User: The target is a bacterial ABM domain-containing protein.

Target sequence: MIIILARINVRPEKRRELRLTFQAIVEQLRKERGCLRANFYQAAENENEFLVVEEWATHKDTNDHLASDLITVLIGAGSLMVRPPEIMIHTVNNSKKFGSDYQ

Starting antibody Fv, numbered sequentially along each chain: VH: QVQLVQSGAEVKKPGASVKVSCKASGYTFTDYSMSWVRQAPGQGLEWMGVILLNILTLYAQKLQGRVTMTTDTSTSTAYMELRSLRSDDTAVYYCARGHGTGNGVWGQGTTVTVSS VL: DIQMTQSPSSLSASVGDRVTITCRASEDVYFFLSWYQQKPGKAPKLLIYAASRLATGVPSRFSGSGSGTDFTLTISSLQPEDFATYYCQQQYNGFTFGQGTKLEIK

In silico complex, binder last:
């Protein structure tokens, strides 16, 4: 499983436009092969900070996503940000739901 | 089948405006980006702008202020309007839909001639 | 704006030749580069996207390589139908095209 985290700092005057753009982005992400989850969140401590969380089944699905039409939308959304987003890609070797082994 | 069908050729005088249409069929219109590209006679391709997922519009810096790109989702049609035309705006104008990180489906082109 | 410079501006080659065309970006565009073929009087046709991915229906003799600022389109064995003008385009910032490379078949 692959997790992508994108950390975003919006230009304050572009905050509404960024929210609408990323609502559309995550809706489209969920349609891509291998996308397990996609959500975006606004930081409670700073209304101009956002986090996009993506979960992908495989490296192949992740790499195909990074070459998709949708990635050009995410790059174009950089025009709404103070600085380029910080994007981290994490390979997850093991996942366990909290409490799944508890009797 | 995916198709982009553009409006017909236009002849304009300097200072006028032109609005070119691009009717899409064979796909979900709002799921893809639409670019506009022009080509002056004997010249290379010039990117004009893009509508990303029918939400975010980016324009080429040199055209900022003279160009407006819009859509009508009820007719699956994209529009490009170029104002304050000059003779060097004479070109073939193309719409193009995204394919991966490129433009994979192109309209047939619309010739716009600007002459006094 | 990111400037895209193609080399050469034109070249002549024979059927069966290996042909390379280069594209240089003035700034890092990572892998966000496309290659197009255009024949006279026709709309451009996408060959390569994301630097190295072959578009649907494009013959395997076409390949793309590179990242960052330096990119290459290769035709491994030139065919008569490959007479055309070739363009690169970056899609990282401002989506600019190279000036084109005209390929003539001897």
């Amino acid at each position: 499983m692959i997790i992508i985290l994108a950390r975003i700092n919006v230009r304050p005057e572009k905050r509404r436009e960024l929210r609408l753009t990323f609502q559309a982005i995550v809706e489209q992400l969920r349609k891509e092969r291998g996308c397990l989850r996609a959500n975006f969140y606004q930081a409670a401590e700073n209304e101009n900070e956002f986090l996009v969380v993506e979960e992908w089944a495989t490296h192949k699905d992740t790499n195909d996503h990074l070459a998709s039409d949708l990635i050009t939308v995410l790059i174009g959304a950089g025009s709404l940000m103070v600085r380029p987003p910080e994007i981290m890609i994490h390979t997850v070797n093991n996942s366990k739901k909290f409490g799944s082994d508890y009797q | 089948q995916v198709q982009l069908v553009q409006s017909g050729a236009e002849v304009k005088k300097p200072g006028a405006s032109v609005k070119v249409s691009c009717k899409a069929s064979g796909y979900t219109f709002t799921d893809y980006s639409m670019s506009w590209v022009r080509q002056a006679p004997g010249q290379g391709l010039e990117w004009m702008g893009v509508i990303l997922l029918n939400i975010l519009t980016l324009y080429a810096q040199k055209l900022q202020g003279r160009v407006t790109m819009t859509t009508d989702t009820s007719t699956s049609t994209a529009y490009m309007e170029l104002r304050s035309l000059r003779s060097d705006d004479t070109a073939v104008y193309y719409c193009a839909r995204g394919h991966g990180t490129g433009n994979g489906v192109w309209g047939q082109g619309t010739t716009v001639t600007v002459s006094s | 704006d990111i400037q895209m410079t193609q080399s050469p501006s034109s070249l002549s080659a024979s059927v069966g030749d290996r042909v390379t065309i280069t594209c240089r970006a003035s700034e890092d565009v990572y892998f966000f580069l496309s290659w197009y073929q255009q024949k006279p009087g026709k709309a451009p046709k996408l060959l390569i996207y994301a630097a190295s991915r072959l578009a649907t229906g494009v013959p395997s003799r076409f390949s793309g390589s590179g990242s960052g600022t330096d990119f290459t389109l290769t035709i491994s064995s030139l065919q008569p139908e490959d007479f055309a003008t070739y363009y690169c385009q970056q899609q990282y910032n401002g989506f600019t095209f190279g000036q084109g490379t005209k390929l003539e078949i001897k």

Model: All structures and outcomes here come from computer prediction, and none has been confirmed by experiment.

User: What happens with heavy Ile55→Asp/heavy Leu56→Thr/light Phe31→Asn?

Model: This mutant ranks far worse than the start and has no reliable placement. Originally, heavy Ile55 rests against the target's Thr21 and Ala24, heavy Leu56 against its Ala77, and light Phe31 against its Leu66. Polar replacements probably suit these largely nonpolar contacts poorly.

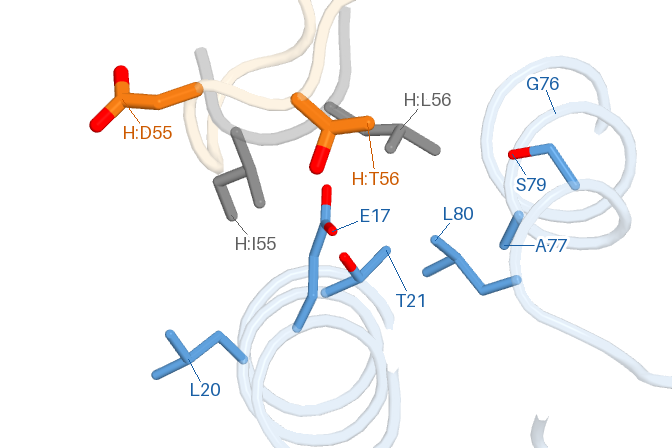
Heavy Leu56→Thr/Ile55→Asp, laid onto the earlier pose near target Leu20, Thr21 and Ala77, with old side chains gray, new ones orange and target residues blue. Throughout, dashed lines are the polar contacts of just the one model drawn; a bond that most other predictions lack is treated as absent in the text.

User: And heavy Leu53→Ile/light Ala50→Lys/light Arg53→Lys?

Model: It also ranks far worse, with its position uncertain. In the start, heavy Leu53 touches target Val73, and both light residues touch target Ala67. Light Arg53 also forms a salt bridge with target Asp64 and a hydrogen bond to the backbone of target Asn63. Lysine keeps the charge but may not reproduce that arrangement.

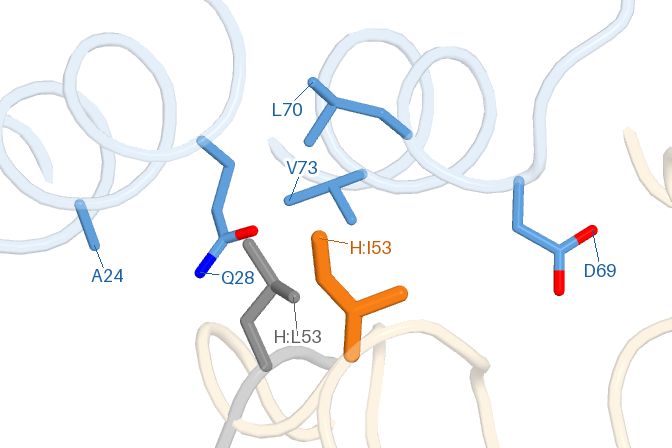
Heavy Leu53→Ile beside target Ala24, Leu70 and Val73.

User: What about heavy Leu56→Phe alone?

Model: The ranking barely moves, so the start remains the working design. Leucine touches target Ala77, while phenylalanine also reaches Gly76 and Leu80. There seems to be room for a ring, but no clear reward.

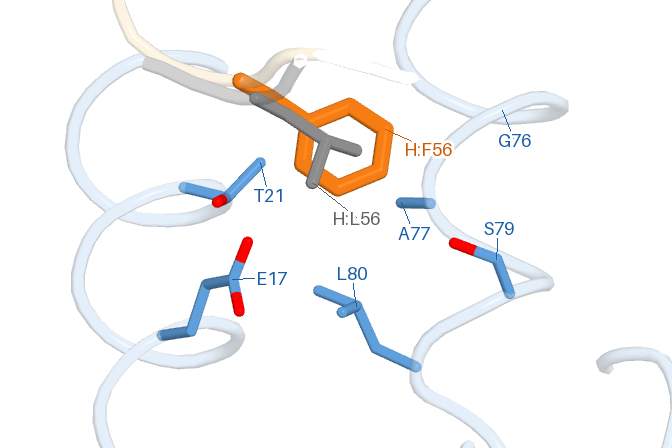
Heavy Leu56→Phe near target Gly76, Ala77 and Leu80.

User: How does heavy Ser33→Lys/Gly98→Ile/Gly100→Leu fare?

Model: It ranks far worse and cannot be placed with confidence. All three original residues sit by target Asp69: Ser33 and Gly100 make backbone hydrogen bonds with it, and Gly98 grazes it. Larger side chains may crowd this close approach.

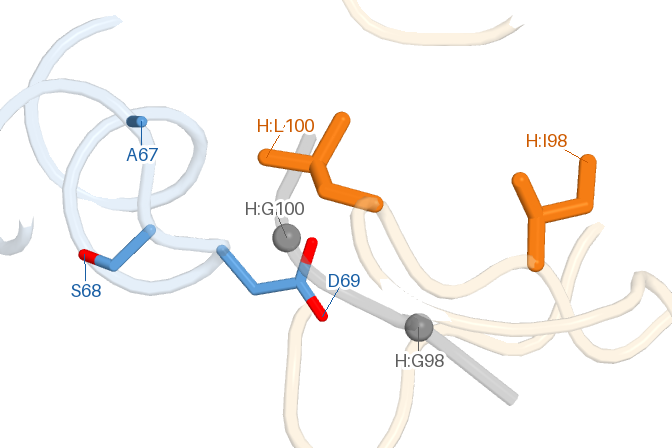
Heavy Gly100→Leu/Gly98→Ile near target Ala67, Ser68 and Asp69.

User: And heavy Gly100→Thr by itself?

Model: That ranks worse. Glycine's backbone hydrogen bond with the backbone of target Asp69 disappears, and threonine only brushes target Ser68. Glycine's small size and flexibility probably help this CDR-H3 loop fit.

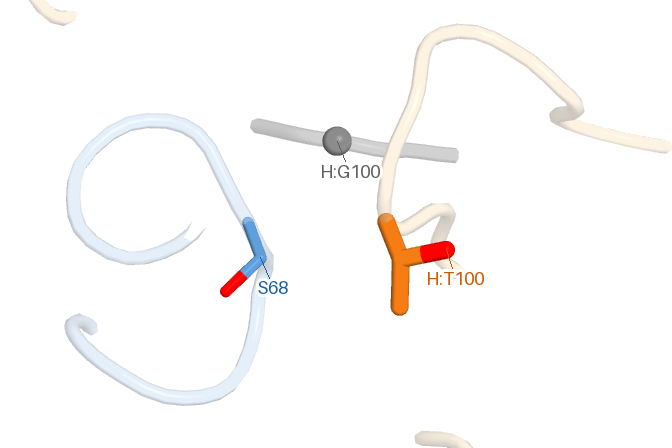
Heavy Gly100→Thr beside target Ser68, with the old binder laid onto the new pose.

User: What does heavy Tyr32→Phe/Ser33→Asn/Leu52→Met do?

Model: It ranks about level and is not kept. Position 32 still only skims target Asp69. Asn33 keeps the backbone hydrogen bond to Asp69, packs against it and adds a hydrogen bond to target Thr72. Met52 extends leucine's contact with target Val73 to Thr72 and Gly76. The added contacts bring no net gain.

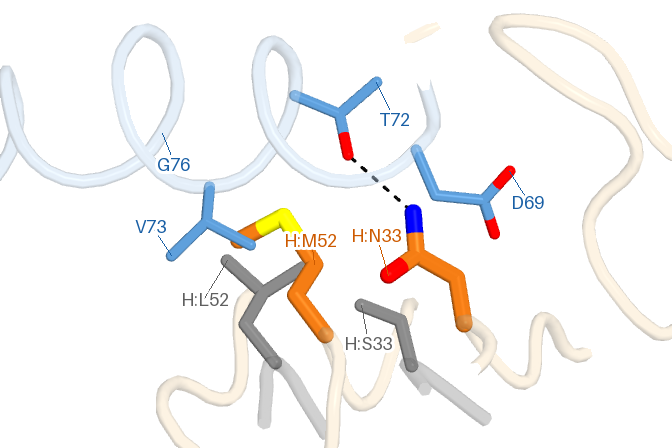
Heavy Leu52→Met/Ser33→Asn by target Asp69, Thr72, Val73 and Gly76.

User: What about heavy Asp31→Gln/heavy Leu53→Ser/light Arg53→Asp?

Model: The mutant ranks far worse, with no dependable pose. It removes the charge that pairs heavy Asp31 with target Lys31 and shrinks the side chain against target Val73. It also puts a negative charge where light Arg53 paired with target Asp64, so repulsion is plausible, though not isolated.

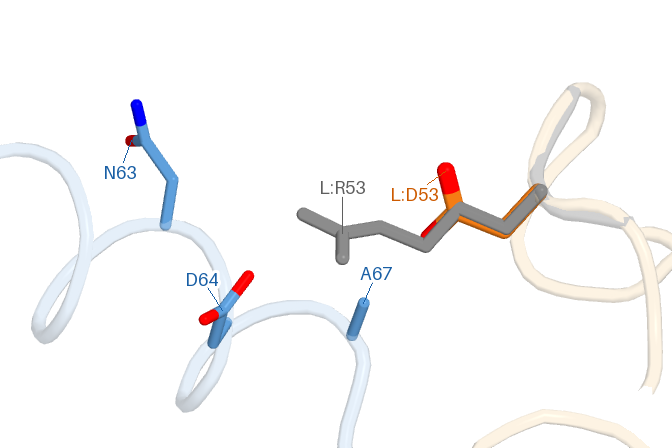
Light Arg53→Asp, laid onto the earlier pose near target Asn63, Asp64 and Ala67.

User: And light Tyr30→Ile/Phe31→Tyr?

Model: This one ranks better and becomes the working design. Tyr31 keeps the ring against target Leu66 and adds a hydrogen bond to its backbone, presumably through the new hydroxyl. Position 30 has no stable target contact either way. Heavy Leu53 also gains contact with target Ala24 and Ile25. The hydrogen bond is an appealing explanation, but neither change is tested alone.

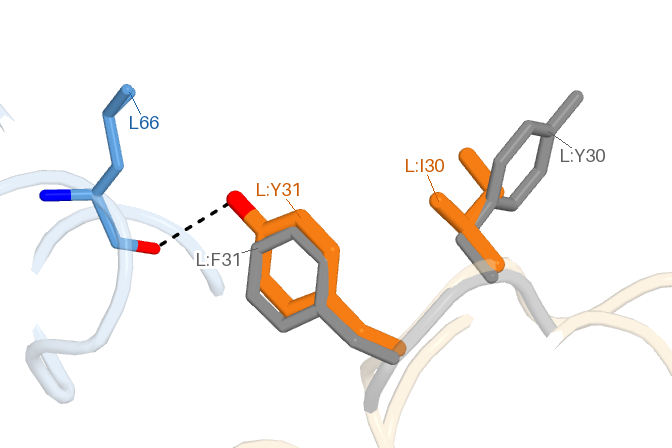
Light Phe31→Tyr/Tyr30→Ile with target Leu66.

User: What comes of heavy His99→Tyr?

Model: It ranks better and is carried forward. Both side chains lie against target Ser68 and Asp69, so the contacts don't explain the gain. The larger ring may simply cover them more fully.

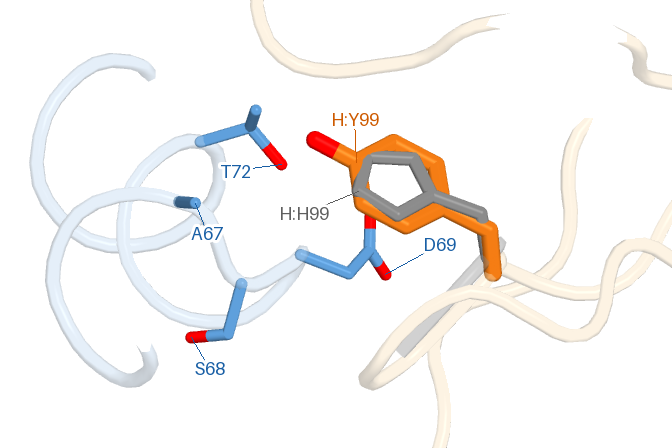
Heavy His99→Tyr near target Ala67, Ser68, Asp69 and Thr72.

User: How about heavy Asp31→Ser/Leu52→Phe/Asn103→Asp?

Model: The mutant ranks better, and all three changes join the working design. Ser31 keeps the hydrogen bond to target Gln28 but gives up packing there and the salt bridge to target Lys31, which therefore looks dispensable. Phe52 covers target Val73 and Gly76, as leucine did, and position 103 makes no lasting contact. Elsewhere, heavy Leu53 picks up target Leu70, heavy Leu56 target Thr21, and light Phe32 target Thr72. The fit may be snugger, but no single change can take the credit.

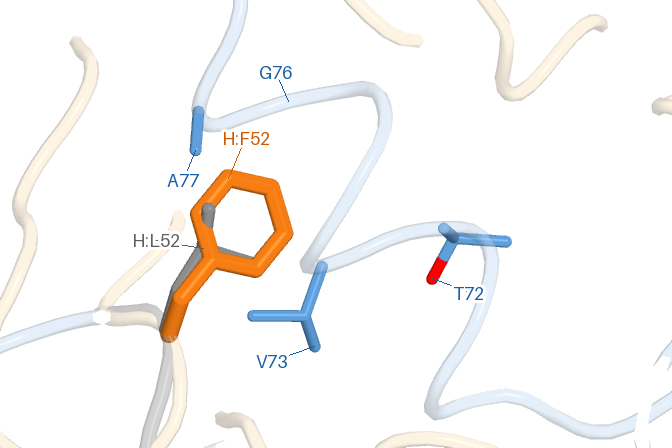
Heavy Leu52→Phe beside target Thr72, Val73, Gly76 and Ala77.

User: What happens with heavy Leu58→His/heavy Tyr99→Lys/light Phe32→His?

Model: It ranks worse. Heavy His58 keeps leucine's contact with target Gly76 and adds hydrogen bonds to that backbone and to target Ser79. However, heavy Lys99 touches only target Asp69, losing Ser68 and the hydrogen bond that tyrosine now makes to the Ala67 backbone. Light His32 keeps target Ile75 but loses Ile71 and Thr72. These losses seem to outweigh the new bonds.

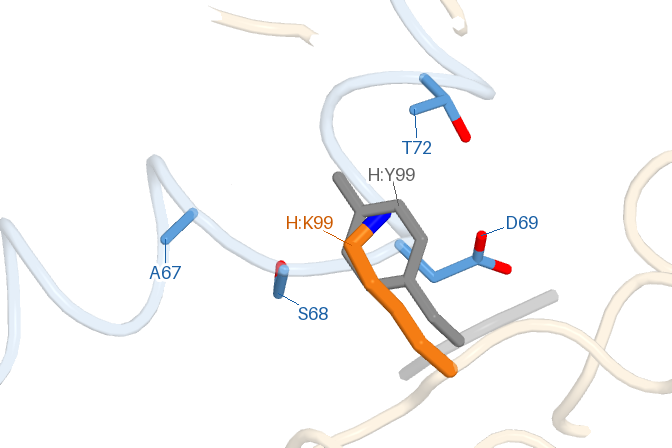
Heavy Tyr99→Lys near target Ala67, Ser68 and Asp69.

User: And heavy Tyr99→Trp/heavy Gly100→Phe/light Phe95→Ser?

Model: That combination ranks far worse. Heavy Trp99 trades tyrosine's contacts for a backbone hydrogen bond with target Asp69 and packing on Thr72. Heavy Phe100 still bonds to Asp69 and touches target Ala67, Ser68 and Thr72, while light Ser95 loses a faint Thr72 contact. Heavy Leu53 leaves target Ala24, Ile25 and Gln28, suggesting that the bulkier loop shifts the antibody.

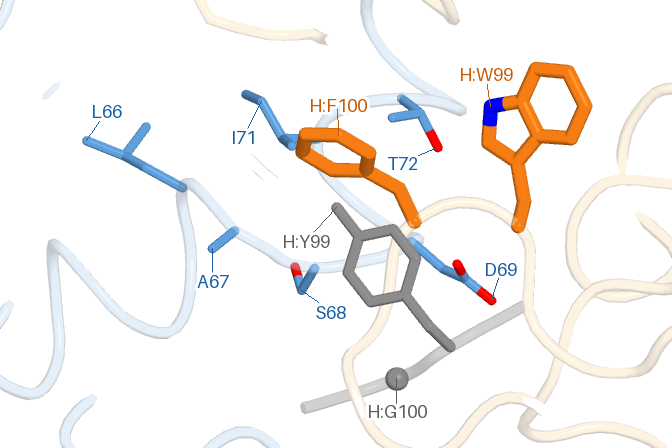
Heavy Tyr99→Trp/Gly100→Phe near target Ala67, Ser68, Asp69 and Thr72, with the old binder laid onto the new pose.

User: What about just heavy Leu56→Val?

Model: Valine ranks worse. Leucine here spans target Glu17, Thr21, Ala77 and Leu80, whereas valine reaches only the first two. Heavy Leu53 also loses target Leu70, and heavy Leu58 loses target Gly76. Reach appears to matter, consistent with phenylalanine being tolerated earlier.

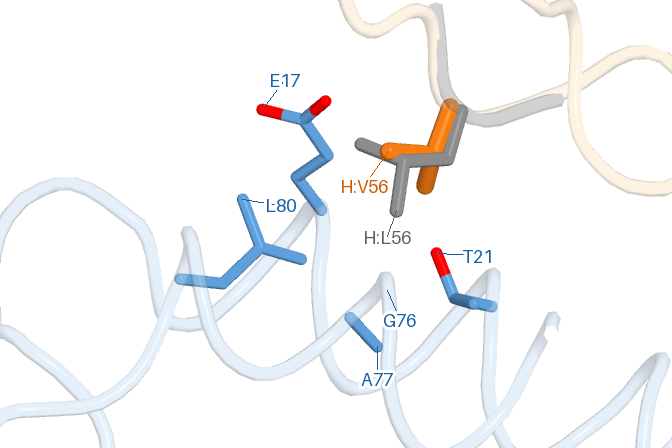
Heavy Leu56→Val among target Glu17, Thr21, Ala77 and Leu80.

User: How does heavy Phe52→Met/heavy Leu53→Trp/light Ala50→Val do?

Model: It ranks far worse. Heavy Met52 keeps target Val73 but swaps Gly76 for Leu70. Heavy Trp53 retains leucine's contacts with target Ala24, Ile25, Gln28 and Leu70, but loses Val73. Light Val50 still touches target Ala67, though light Tyr49 no longer does. Methionine appeared earlier in a neutral mutant, so crowding by tryptophan or valine is a reasonable guess.

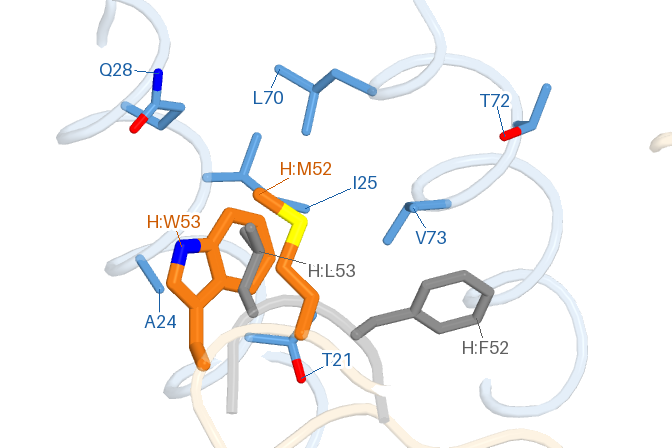
Heavy Leu53→Trp/Phe52→Met near target Ala24, Ile25, Leu70 and Val73.

User: And heavy Phe52→Thr alone?

Model: This single change ranks far worse. Threonine keeps target Val73 but loses Gly76, and neighboring heavy Leu53 loses target Leu70 and Val73. A large nonpolar side chain probably both covers this helix and helps seat its neighbor.

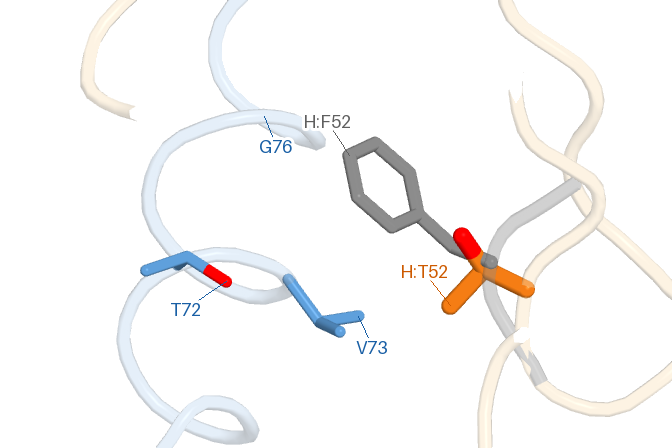
Heavy Phe52→Thr beside target Thr72, Val73 and Gly76.

User: What does heavy Ser33→Pro/Leu53→Lys/Leu56→Ile give?

Model: The result ranks far worse. Pro33 presses on target Asp69 and Val73, which serine only grazed. Of leucine's broad patch, Lys53 retains just target Ala24. Ile56 keeps target Thr21 and gains Val73 but loses Glu17, Ala77 and Leu80. Heavy Gly100 also loses its hydrogen bond to target Asp69. Placing a charge in the mostly nonpolar site at heavy 53 may contribute.

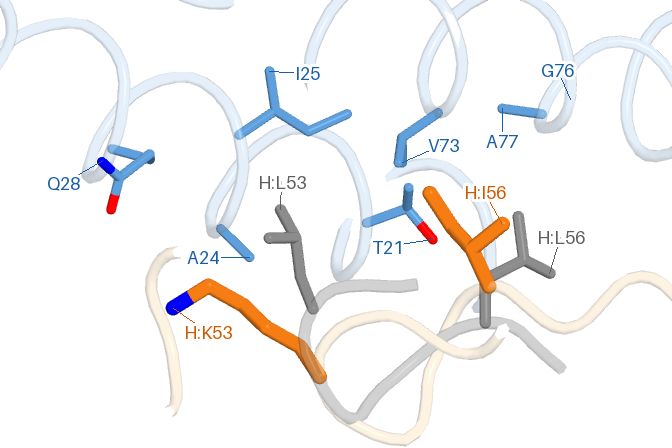
Heavy Leu56→Ile/Leu53→Lys near target Thr21, Ala24, Val73 and Ala77.

User: What about light Tyr31→Trp/Tyr49→Asn/Phe95→Leu?

Model: It ranks far worse. Trp31 loses the hydrogen bond to target Leu66 and hardly meets that residue. Asn49 replaces framework packing on target Ala67 with a hydrogen bond to its backbone, and Leu95 loses a slight touch on target Thr72. Heavy Tyr99 moves from target Ala67 and Ser68 to Thr72 and Gly76, so the disturbance seems to spread across both chains.

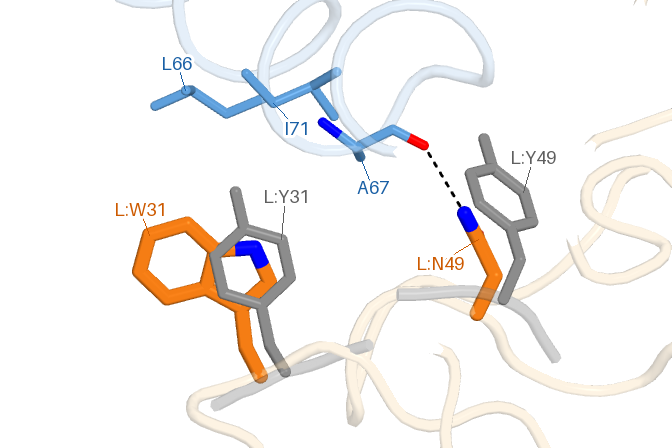
Light Tyr31→Trp/Tyr49→Asn near target Leu66, Ala67 and Ile71.

User: And light Phe32→Asp?

Model: On its own it ranks far worse, leaving no trustworthy pose. Phenylalanine covers target Ile71, Thr72 and Ile75. Aspartate removes the ring and brings a charge to a largely hydrophobic patch, where shedding water would probably be costly.

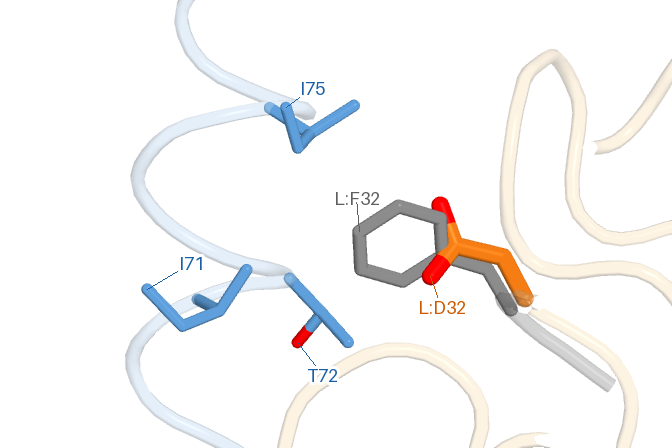
Light Phe32→Asp, laid onto the earlier pose by target Ile71, Thr72 and Ile75.

User: Which design comes out best, and what does this target want?

Model: The best carries heavy Asp31→Ser/Leu52→Phe/His99→Tyr/Asn103→Asp and light Tyr30→Ile/Phe31→Tyr. It ranks far better than the start, with a confidently predicted interface.

Final sequence: VH: QVQLVQSGAEVKKPGASVKVSCKASGYTFTSYSMSWVRQAPGQGLEWMGVIFLNILTLYAQKLQGRVTMTTDTSTSTAYMELRSLRSDDTAVYYCARGYGTGDGVWGQGTTVTVSS VL: DIQMTQSPSSLSASVGDRVTITCRASEDVIYFLSWYQQKPGKAPKLLIYAASRLATGVPSRFSGSGSGTDFTLTISSLQPEDFATYYCQQQYNGFTFGQGTKLEIK

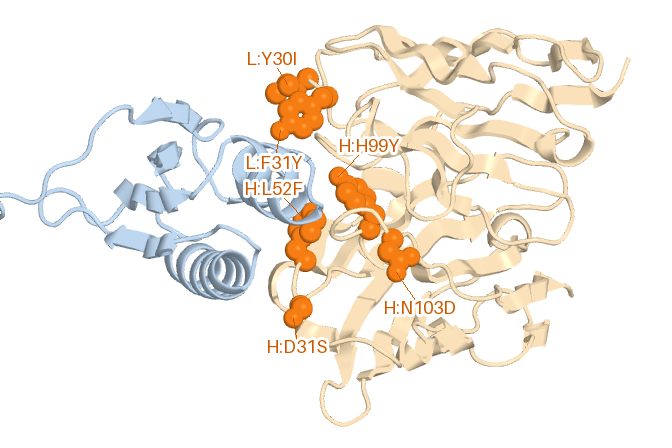
The whole final complex, with the target pale blue, the binder pale orange and side chains that differ from the start as orange spheres.

The predictions favor nonpolar coverage of the target's helices. In CDR-H2, that means a large side chain such as heavy Phe52 over target Val73 and Gly76, heavy Leu53 between target Ala24, Ile25, Leu70 and Val73, and enough length at heavy 56 to reach target Ala77 and Leu80. Light Phe32 covers target Ile71 and Ile75.

They also favor hydrogen bonds to the target's backbone, from heavy Tyr99 to Ala67, heavy Gly100 to Asp69, and light Tyr31 to Leu66. Light Arg53 pairs with target Asp64, although its value is never tested alone.

The changes to avoid, by these predictions, are short side chains at heavy 52 and 56, aspartate at light 32 and threonine at heavy 100. Mutants that add bulk at heavy 100 or replace heavy Leu53 alongside other changes also rank worse, and extra contacts alone do not ensure a better ranking.